# Recognizing an arginine-rich surface on a DUF4248 protein

An arginine projecting from a helix marked the site studied here, a positively charged patch on a DUF4248 domain-containing protein from Porphyromonas. Its partner was a helical minibinder of 94 residues.

Target sequence: MTQNQNTIQRQKAKYAVMTVKEVAVCYYPTYSPRYASQKFRRDIEEYPELKKALEAHGWQMNKRSFFPAHLDLLKQYLGAWDV

Starting binder sequence: NQEEIEQFEEELDQLDEILDDLPQQIQSPEISRIINDIFQADDLLVELREASGEEARRIIRRIRRVIRRIRRRLRRLILQQGSEEQRRRHLSPL

Folding the sequences together gives this model.
């Protein structure tokens, strides 16, 4: 009786990982993906509370993607990009 | 200069995409260095847009040196930590 909830959760999982570049272009849609990523990485570096939260969840500046927990943190600290 | 700038932009996009294609379990200080090299090349491209003559030629040579360093670092990273699929996919373009 609960198989539909598992199917919905599996569909959400196909979007669970986003690259840093993909998130960056959402925040900076007028920049090229490469330039947006550079700007976005600088924003994280300059926001110590966000950077610390991401690192506590296993993310570091040499990472090229975000897991769902990181995406939730980004929306919490920087605001949602999909609204 | 404009045609050369466009070629550099395409080349840097390709290198940035190769970096993004690497599996996340590949973790190395070289990744941060490659990211910074791409940033350096992009700064030089800004300077090139406003340069001419001998100054432009000097900047073009610098961009080419930075790009060669990016390729060398990516190639090394893929050879040392890449999968067989990553090596097959990316070593020839590099």
């Amino acid at each position: 009786m609960t198989q539909n909830q598992n199917t919905i959760q599996r569909q959400k999982a196909k979007y669970a990982v986003m690259t840093v570049k993909e998130v960056a272009v959402c925040y900076y849609p007028t920049y090229s993906p490469r330039y947006a990523s550079q700007k976005f990485r600088r924003d994280i570096e300059e926001y110590p509370e966000l950077k610390k939260a991401l690192e506590a969840h296993g993310w570091q500046m040499n990472k090229r993607s975000f897991f769902p927990a990181h995406l939730d943190l980004l929306k919490q600290y920087l605001g949602a990009w999909d609204v | 200069n404009q045609e050369e700038i466009e070629q550099f932009e395409e080349e840097l996009d390709q290198l940035d995409e190769i970096l993004d294609d690497l599996p996340q379990q590949i973790q190395s200080p070289e990744i941060s260095r490659i990211i910074n090299d791409i940033f350096q090349a992009d700064d030089l491209l800004v300077e090139l847009r406003e340069a001419s003559g001998e100054e432009a030629r000097r900047i073009i040579r610098r961009i080419r040196r930075v790009i060669r360093r990016i390729r060398r670092r990516l190639r090394r990273l893929i050879l040392q930590q890449g999968s067989e699929e990553q090596r097959r996919r990316h070593l020839s373009p590099l």

All structures and effects on binding described here came from computational prediction, with no laboratory measurement.

That arginine, target R34, initially formed salt bridges with binder E9 and D13 on helix 1 and D42 on helix 2, while binder L12 and D16 rested against it. Target K21 paired with binder D16 and D20, and target R64 made backbone hydrogen bonds around the loop joining the two binder helices. Each mutant was built on the running best, the most favorable binder up to that point.

## Helix 2 and the connecting loop

The I35L/F39L mutant was predicted to bind better than the starting design. On helix 2, I35 had only grazed target R41, whereas L35 packed against it. F39 had rested on target Q38, while the smaller L39 just brushed Q38 and R42. Binder Q27 also gained contact with target K63, and binder S28 a backbone hydrogen bond with target N62. The leucines may have seated the helix better, although neither was tested alone. Both were carried forward.

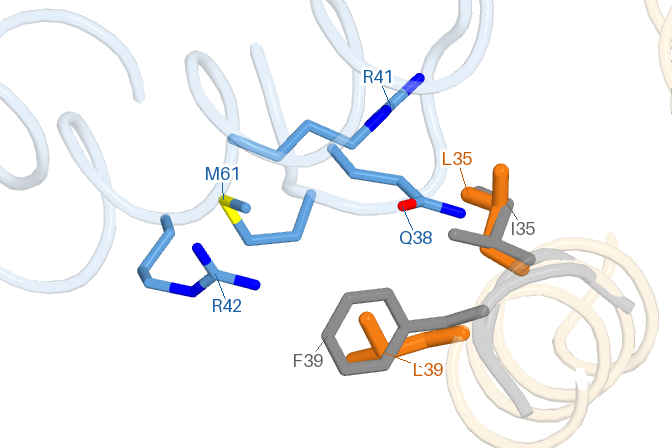
I35L and F39L near target Q38, R41, R42 and M61, with old side chains gray, new ones orange and target residues blue. Dashes in these pictures mark polar contacts in a single prediction; some don't hold up in repeat predictions, and the text doesn't count them.

Once P23S and D42K were made, the binder was expected to grip far more loosely than the running best. Loop residue P23 had made a backbone hydrogen bond with target R64, and D42 had paired with target R34 while hydrogen bonding to Y35 and Q38. The mutant could not be placed reliably. A positive lysine beside an arginine was a plausible cause, though losing proline could also have slackened the loop.

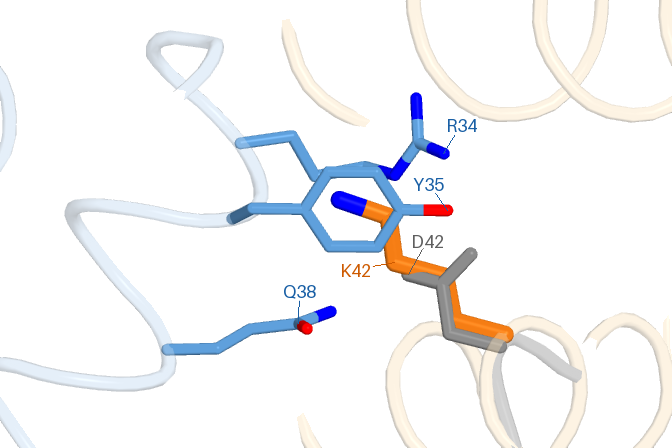
D42K laid onto the earlier pose, beside target R34, Y35 and Q38.

In terms of predicted binding, Q27Y was a step backward. Both side chains at this loop position lay against target K63, so the local contact did not explain the decline. Farther away, binder D42 lost its hydrogen bond and packing with target Y35, suggesting an indirect effect.

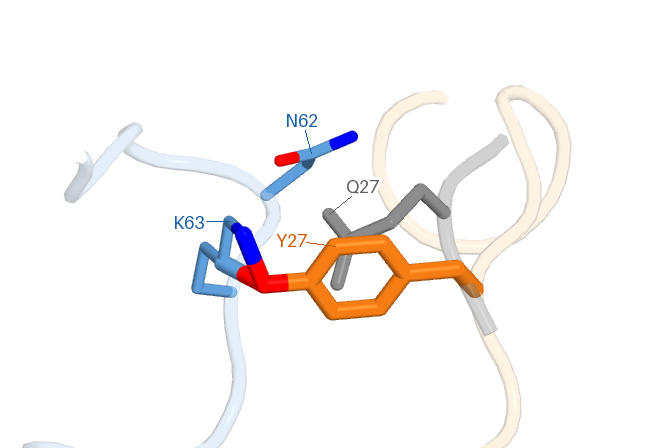
Q27Y beside target N62 and K63.

## Helix 1 and its neighbors

Modelled binding under D16P/L22F/Q24M was severely impaired. D16 had paired with target K21 and leaned on R34. In the loop, L22 had made a backbone hydrogen bond with target R64, and Q24 had packed against target R64 and S65. No dependable complex emerged. Proline both removes the charge and interrupts helical hydrogen bonding, making D16P a likely but unproven culprit.

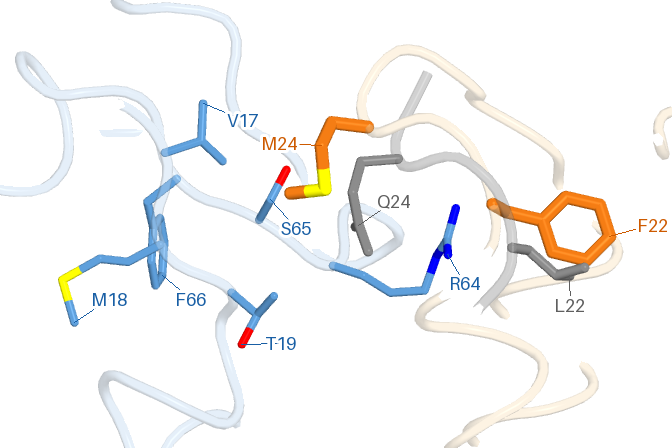
Q24M and L22F laid onto the earlier pose, near target V17, M18, T19, R64, S65 and F66.

The L12I/D16E mutant was computed to bind far less tightly than the running best. Both original residues had lain against target R34, with D16 also bridging to target K21, and the mutant's position was too uncertain to assign new contacts. Isoleucine branches closer to the backbone than leucine, and glutamate is longer than aspartate, so geometry may have mattered even with the chemistry conserved.

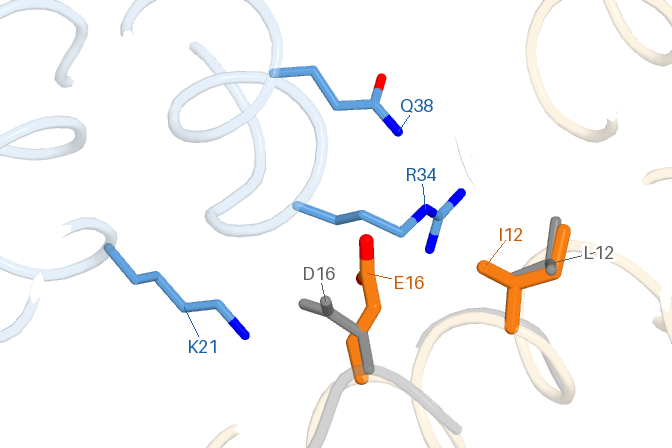
D16E and L12I laid onto the earlier pose, near target K21, R34 and Q38.

Per the model, D13E/Q24N/I38L probably lowered affinity. E13 kept the salt bridge to target R34, but the shorter N24 scarcely reached target R64 and S65. On helix 2, position 38 exchanged packing on target R34 for a faint contact with Q38. Binder E9 and L12 also lost contacts with target R34. Gains at target K63, N62 and R42 apparently did not compensate.

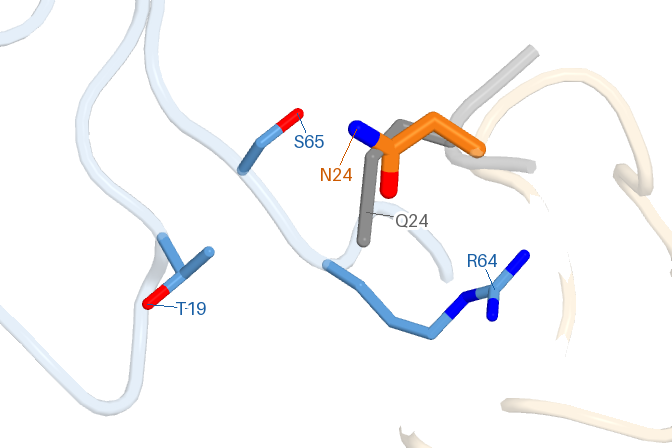
Q24N near target T19, R64 and S65.

## The end of helix 2 facing target Y35 and R42

The R49H mutant was predicted to bind better and became the running best. R49 had made no lasting contact, whereas H49 packed against target Y35. The binder shifted: its D16 gained salt bridges to target R34 and R64, while its E9 gave up polar bonds to target R34 and Y35 and simply rested on R34. The new ring contact and the removal of positive charge near a basic surface could both have helped.

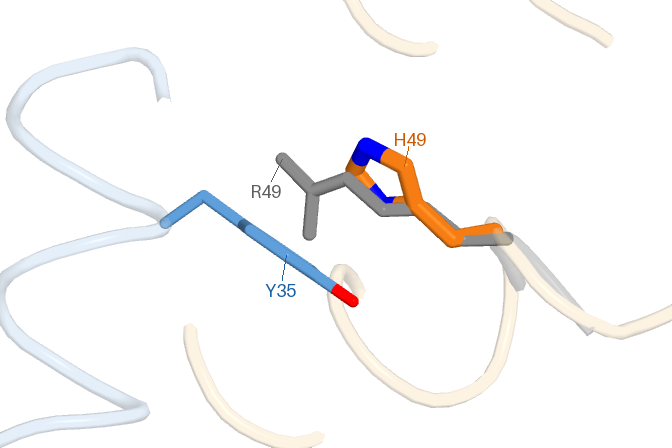
R49H beside target Y35, with the old binder laid onto the new pose.

With L19V, V46L and E47D in place, the binder was expected to grip more tightly than the running best. V19, on helix 1, preserved the packing against target R64. L46 kept valine's contacts with target Y35, Q38 and R42 and reached K39 as well. D47 formed a salt bridge with target R42, where E47 had found no steady partner. Binder D42 also regained a hydrogen bond to target Q38. The helix 2 changes seemed the likelier contributors, and all three mutations were kept.

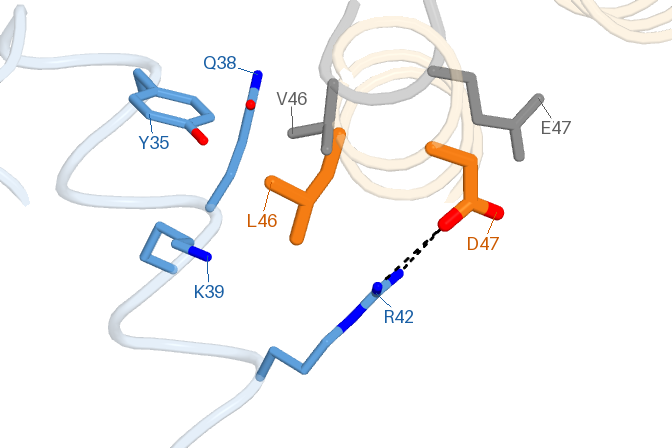
V46L and E47D against target Y35, Q38, K39 and R42.

## Around target R34 and N62

For predicted binding, L12D/L45I was a large step backward. D12 stayed against target R34 and formed a salt bridge to it, but lacked the backbone hydrogen bond made by L12. On helix 2, L45 had grazed target R34 and Q38, while I45 grazed only Q38. Binder D42 lost its hydrogen bond to target Q38. An added charge pair was evidently no guarantee of a better interface.

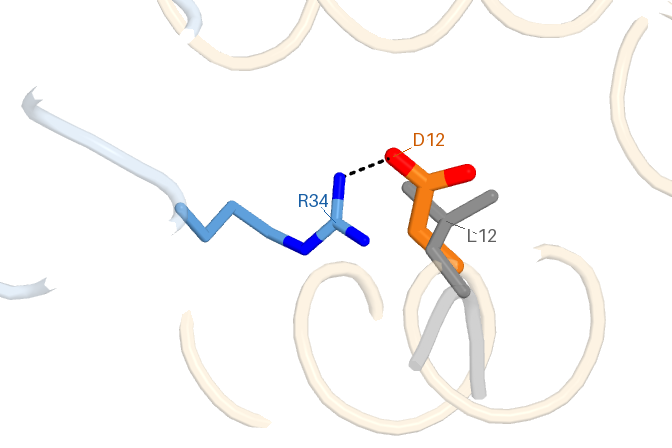
L12D beside target R34.

Computed binding under S32N/Q80E was improved, and both mutations were retained. On binder helix 2, S32 had hardly reached target N62, whereas the longer N32 hydrogen bonded to it. Position 80, on helix 3, made no stable contact in either form. The new bond offered the most direct explanation, although extra negative charge could have helped from a distance.

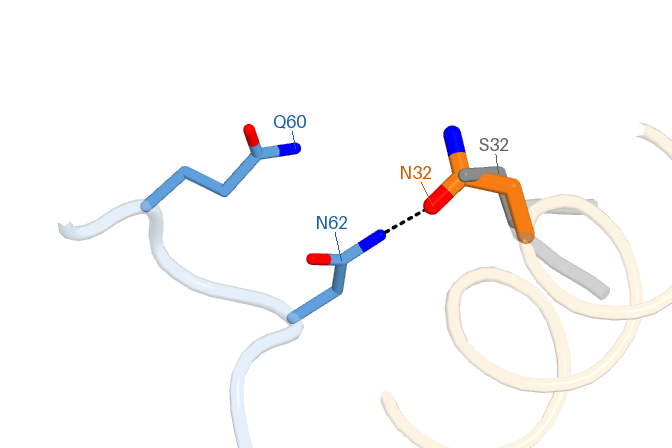
S32N near target Q60 and N62.

The L12Y/L45Y mutant bound less tightly than the running best in the prediction. Y45 packed against target R34 and Y35, where leucine had made only glancing contacts. Y12 still rested on target R34, but without the backbone hydrogen bond. Binder D13 lost its salt bridge to target K21, and binder D42 its hydrogen bond to target Q38. The bulky rings may have disturbed this polar network.

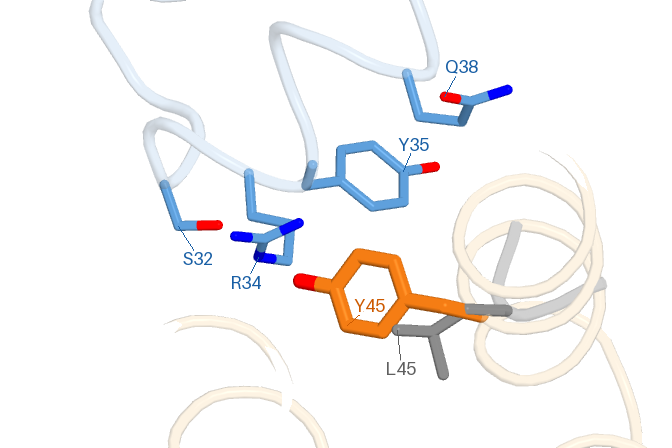
L45Y near target S32, R34, Y35 and Q38.

According to the model, L45Q probably left affinity about unchanged, and it was not adopted. Glutamine turned a marginal contact with target Q38 into a hydrogen bond, and binder E9 gained one to target S32. Binder L12, however, lost its backbone hydrogen bond with target R34, so gains and losses may have cancelled.

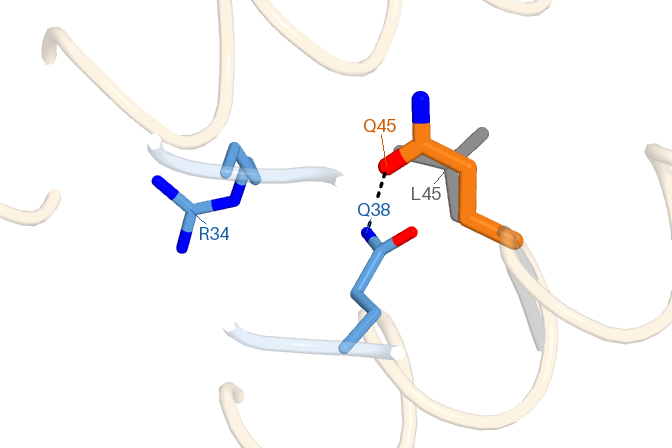
L45Q beside target R34 and Q38.

The L12S/L35K mutant was predicted to bind far worse. S12 retained both the packing and the backbone hydrogen bond with target R34. L35 had by now settled against target N62 and R64, and K35 touched only N62. These modest changes did not account for so large a decline. Repulsion between lysine and target R64, or the loss of nonpolar surface at both positions, may have contributed.

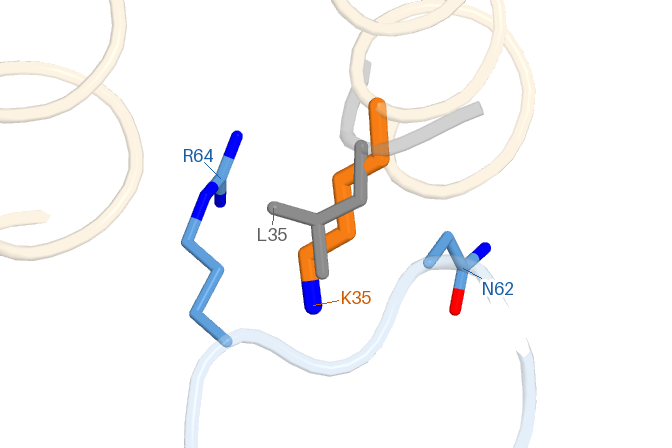
L35K near target N62 and R64.

## Along target R42 and R64

Once D16R and L46M were made, the expected grip was far looser than that of the running best. D16 had formed salt bridges with target K21, R34 and R64, while L46 had nestled among target Y35, Q38, K39 and R42. No trustworthy arrangement was found for the mutant. Arginine amid those positive charges was probably repelled, though the effect of methionine could not be separated.

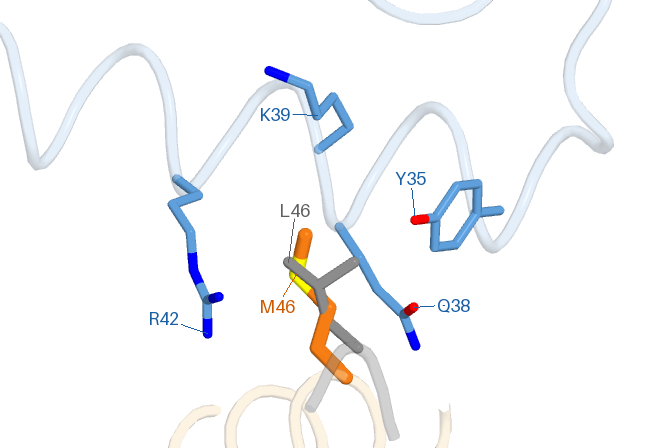
L46M with target Y35, Q38, K39 and R42.

In modelled binding, L45I/D47S was a major setback. I45 lost leucine's light contacts with target R34 and Q38, and neutral S47 lost the salt bridge to target R42. The hydrogen bond from binder D42 to target Q38 also disappeared, as in the earlier mutant containing L45I. Either the missing charge or isoleucine's branching could have been responsible.

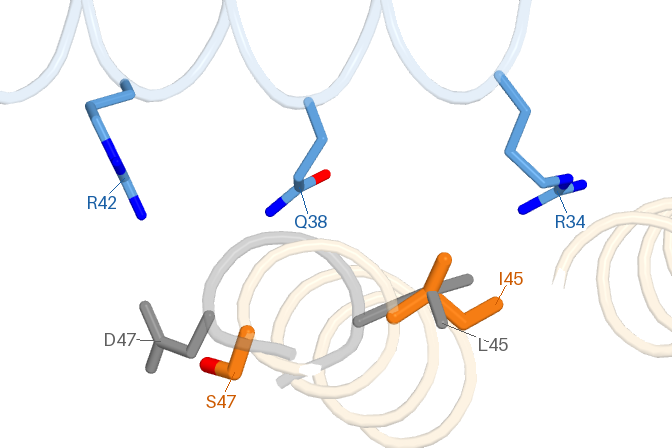
D47S and L45I near target R34, Q38 and R42.

Predicted binding under L46V/D47Q was impaired. The shorter V46 still touched target Y35 and Q38 but no longer reached K39 or R42, and Q47 gave up the salt bridge to target R42. Binder D42 again lost its bond to target Q38. A new pairing of binder E50 with target K39 apparently fell short of replacing these contacts.

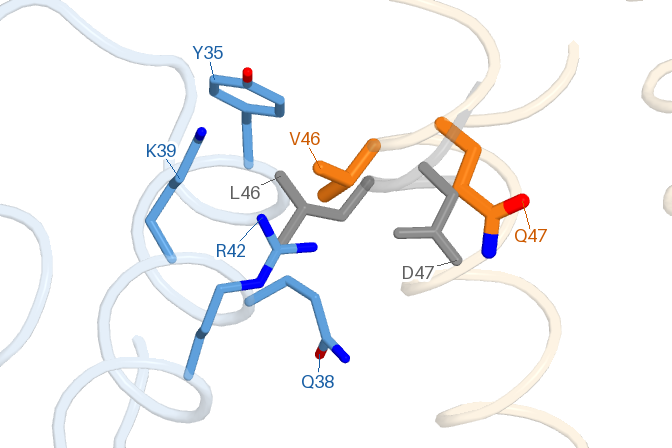
L46V and D47Q against target Y35, Q38, K39 and R42.

The D20E mutant was computed to bind about as tightly as the running best and was not carried forward. Either acid at this helix 1 position paired with target R64, suggesting room for the extra length. A new backbone hydrogen bond between binder D43 and target R42 brought no evident benefit.

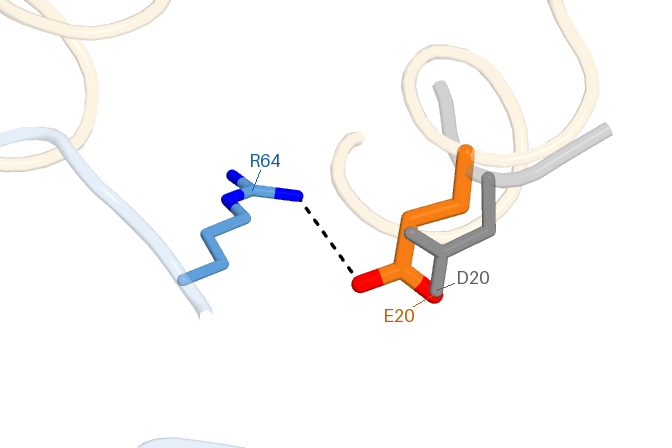
D20E beside target R64.

Per the model, N32P/D43Q/L46Q lowered affinity sharply. P32 touched target N62 without asparagine's hydrogen bond, Q43 lost aspartate's salt bridge to target R42, and polar Q46 lost all of leucine's packing. The binder shifted, restoring the early polar bonds of its E9 while its L12 and D13 lost bonds to target R34 and K21, respectively. Helix 2 had probably been loosened at several points together.

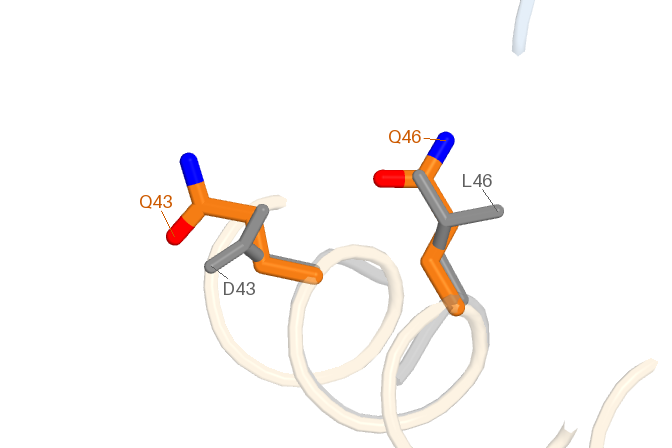
L46Q and D43Q, with the old binder laid onto the new pose and no target residue close enough to draw.

## The interface as a whole

The best design overall carried L19V, S32N, I35L, F39L, V46L, E47D, R49H and Q80E. It was predicted to bind far better than the starting design, with a confidently modelled interface.

Final binder sequence: NQEEIEQFEEELDQLDEIVDDLPQQIQSPEINRILNDILQADDLLLDLHEASGEEARRIIRRIRRVIRRIRRRLRRLILEQGSEEQRRRHLSPL

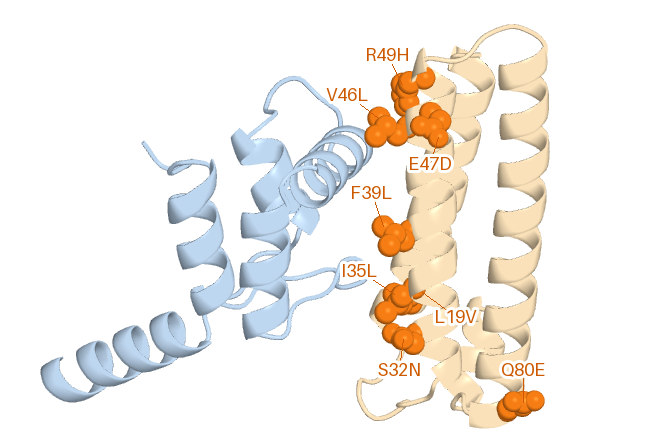
The final complex, with the target pale blue, the binder pale orange and side chains that differ from the start as orange spheres.

The predictions favored acidic side chains placed precisely against the target's positive charges. On binder helix 1, D13, D16 and D20 together engaged target K21, R34 and R64, with glutamate tolerated at position 20. On helix 2, binder D42 linked target R34 and Q38, while binder D43 and D47 held target R42.

Between these charges, the favored binder placed L12 against target R34, V19 and L35 against target R64, L39 against target R41, M61 and N62, and L46 across the target helix from Y35 to R42. At the edges, it offered a histidine ring at position 49 to target Y35 and asparagine amides at positions 32 and 36 to target N62.

The predictions disfavored tyrosine at binder position 27. They also went against mutants that put positive charge at 16, 35 or 42, introduced helical prolines, replaced L12 or L46, or removed the acids facing target R42, although those changes were only ever made in combination with others. New contacts tended not to pay when the existing bonds to target R34 and Q38 were lost along the way.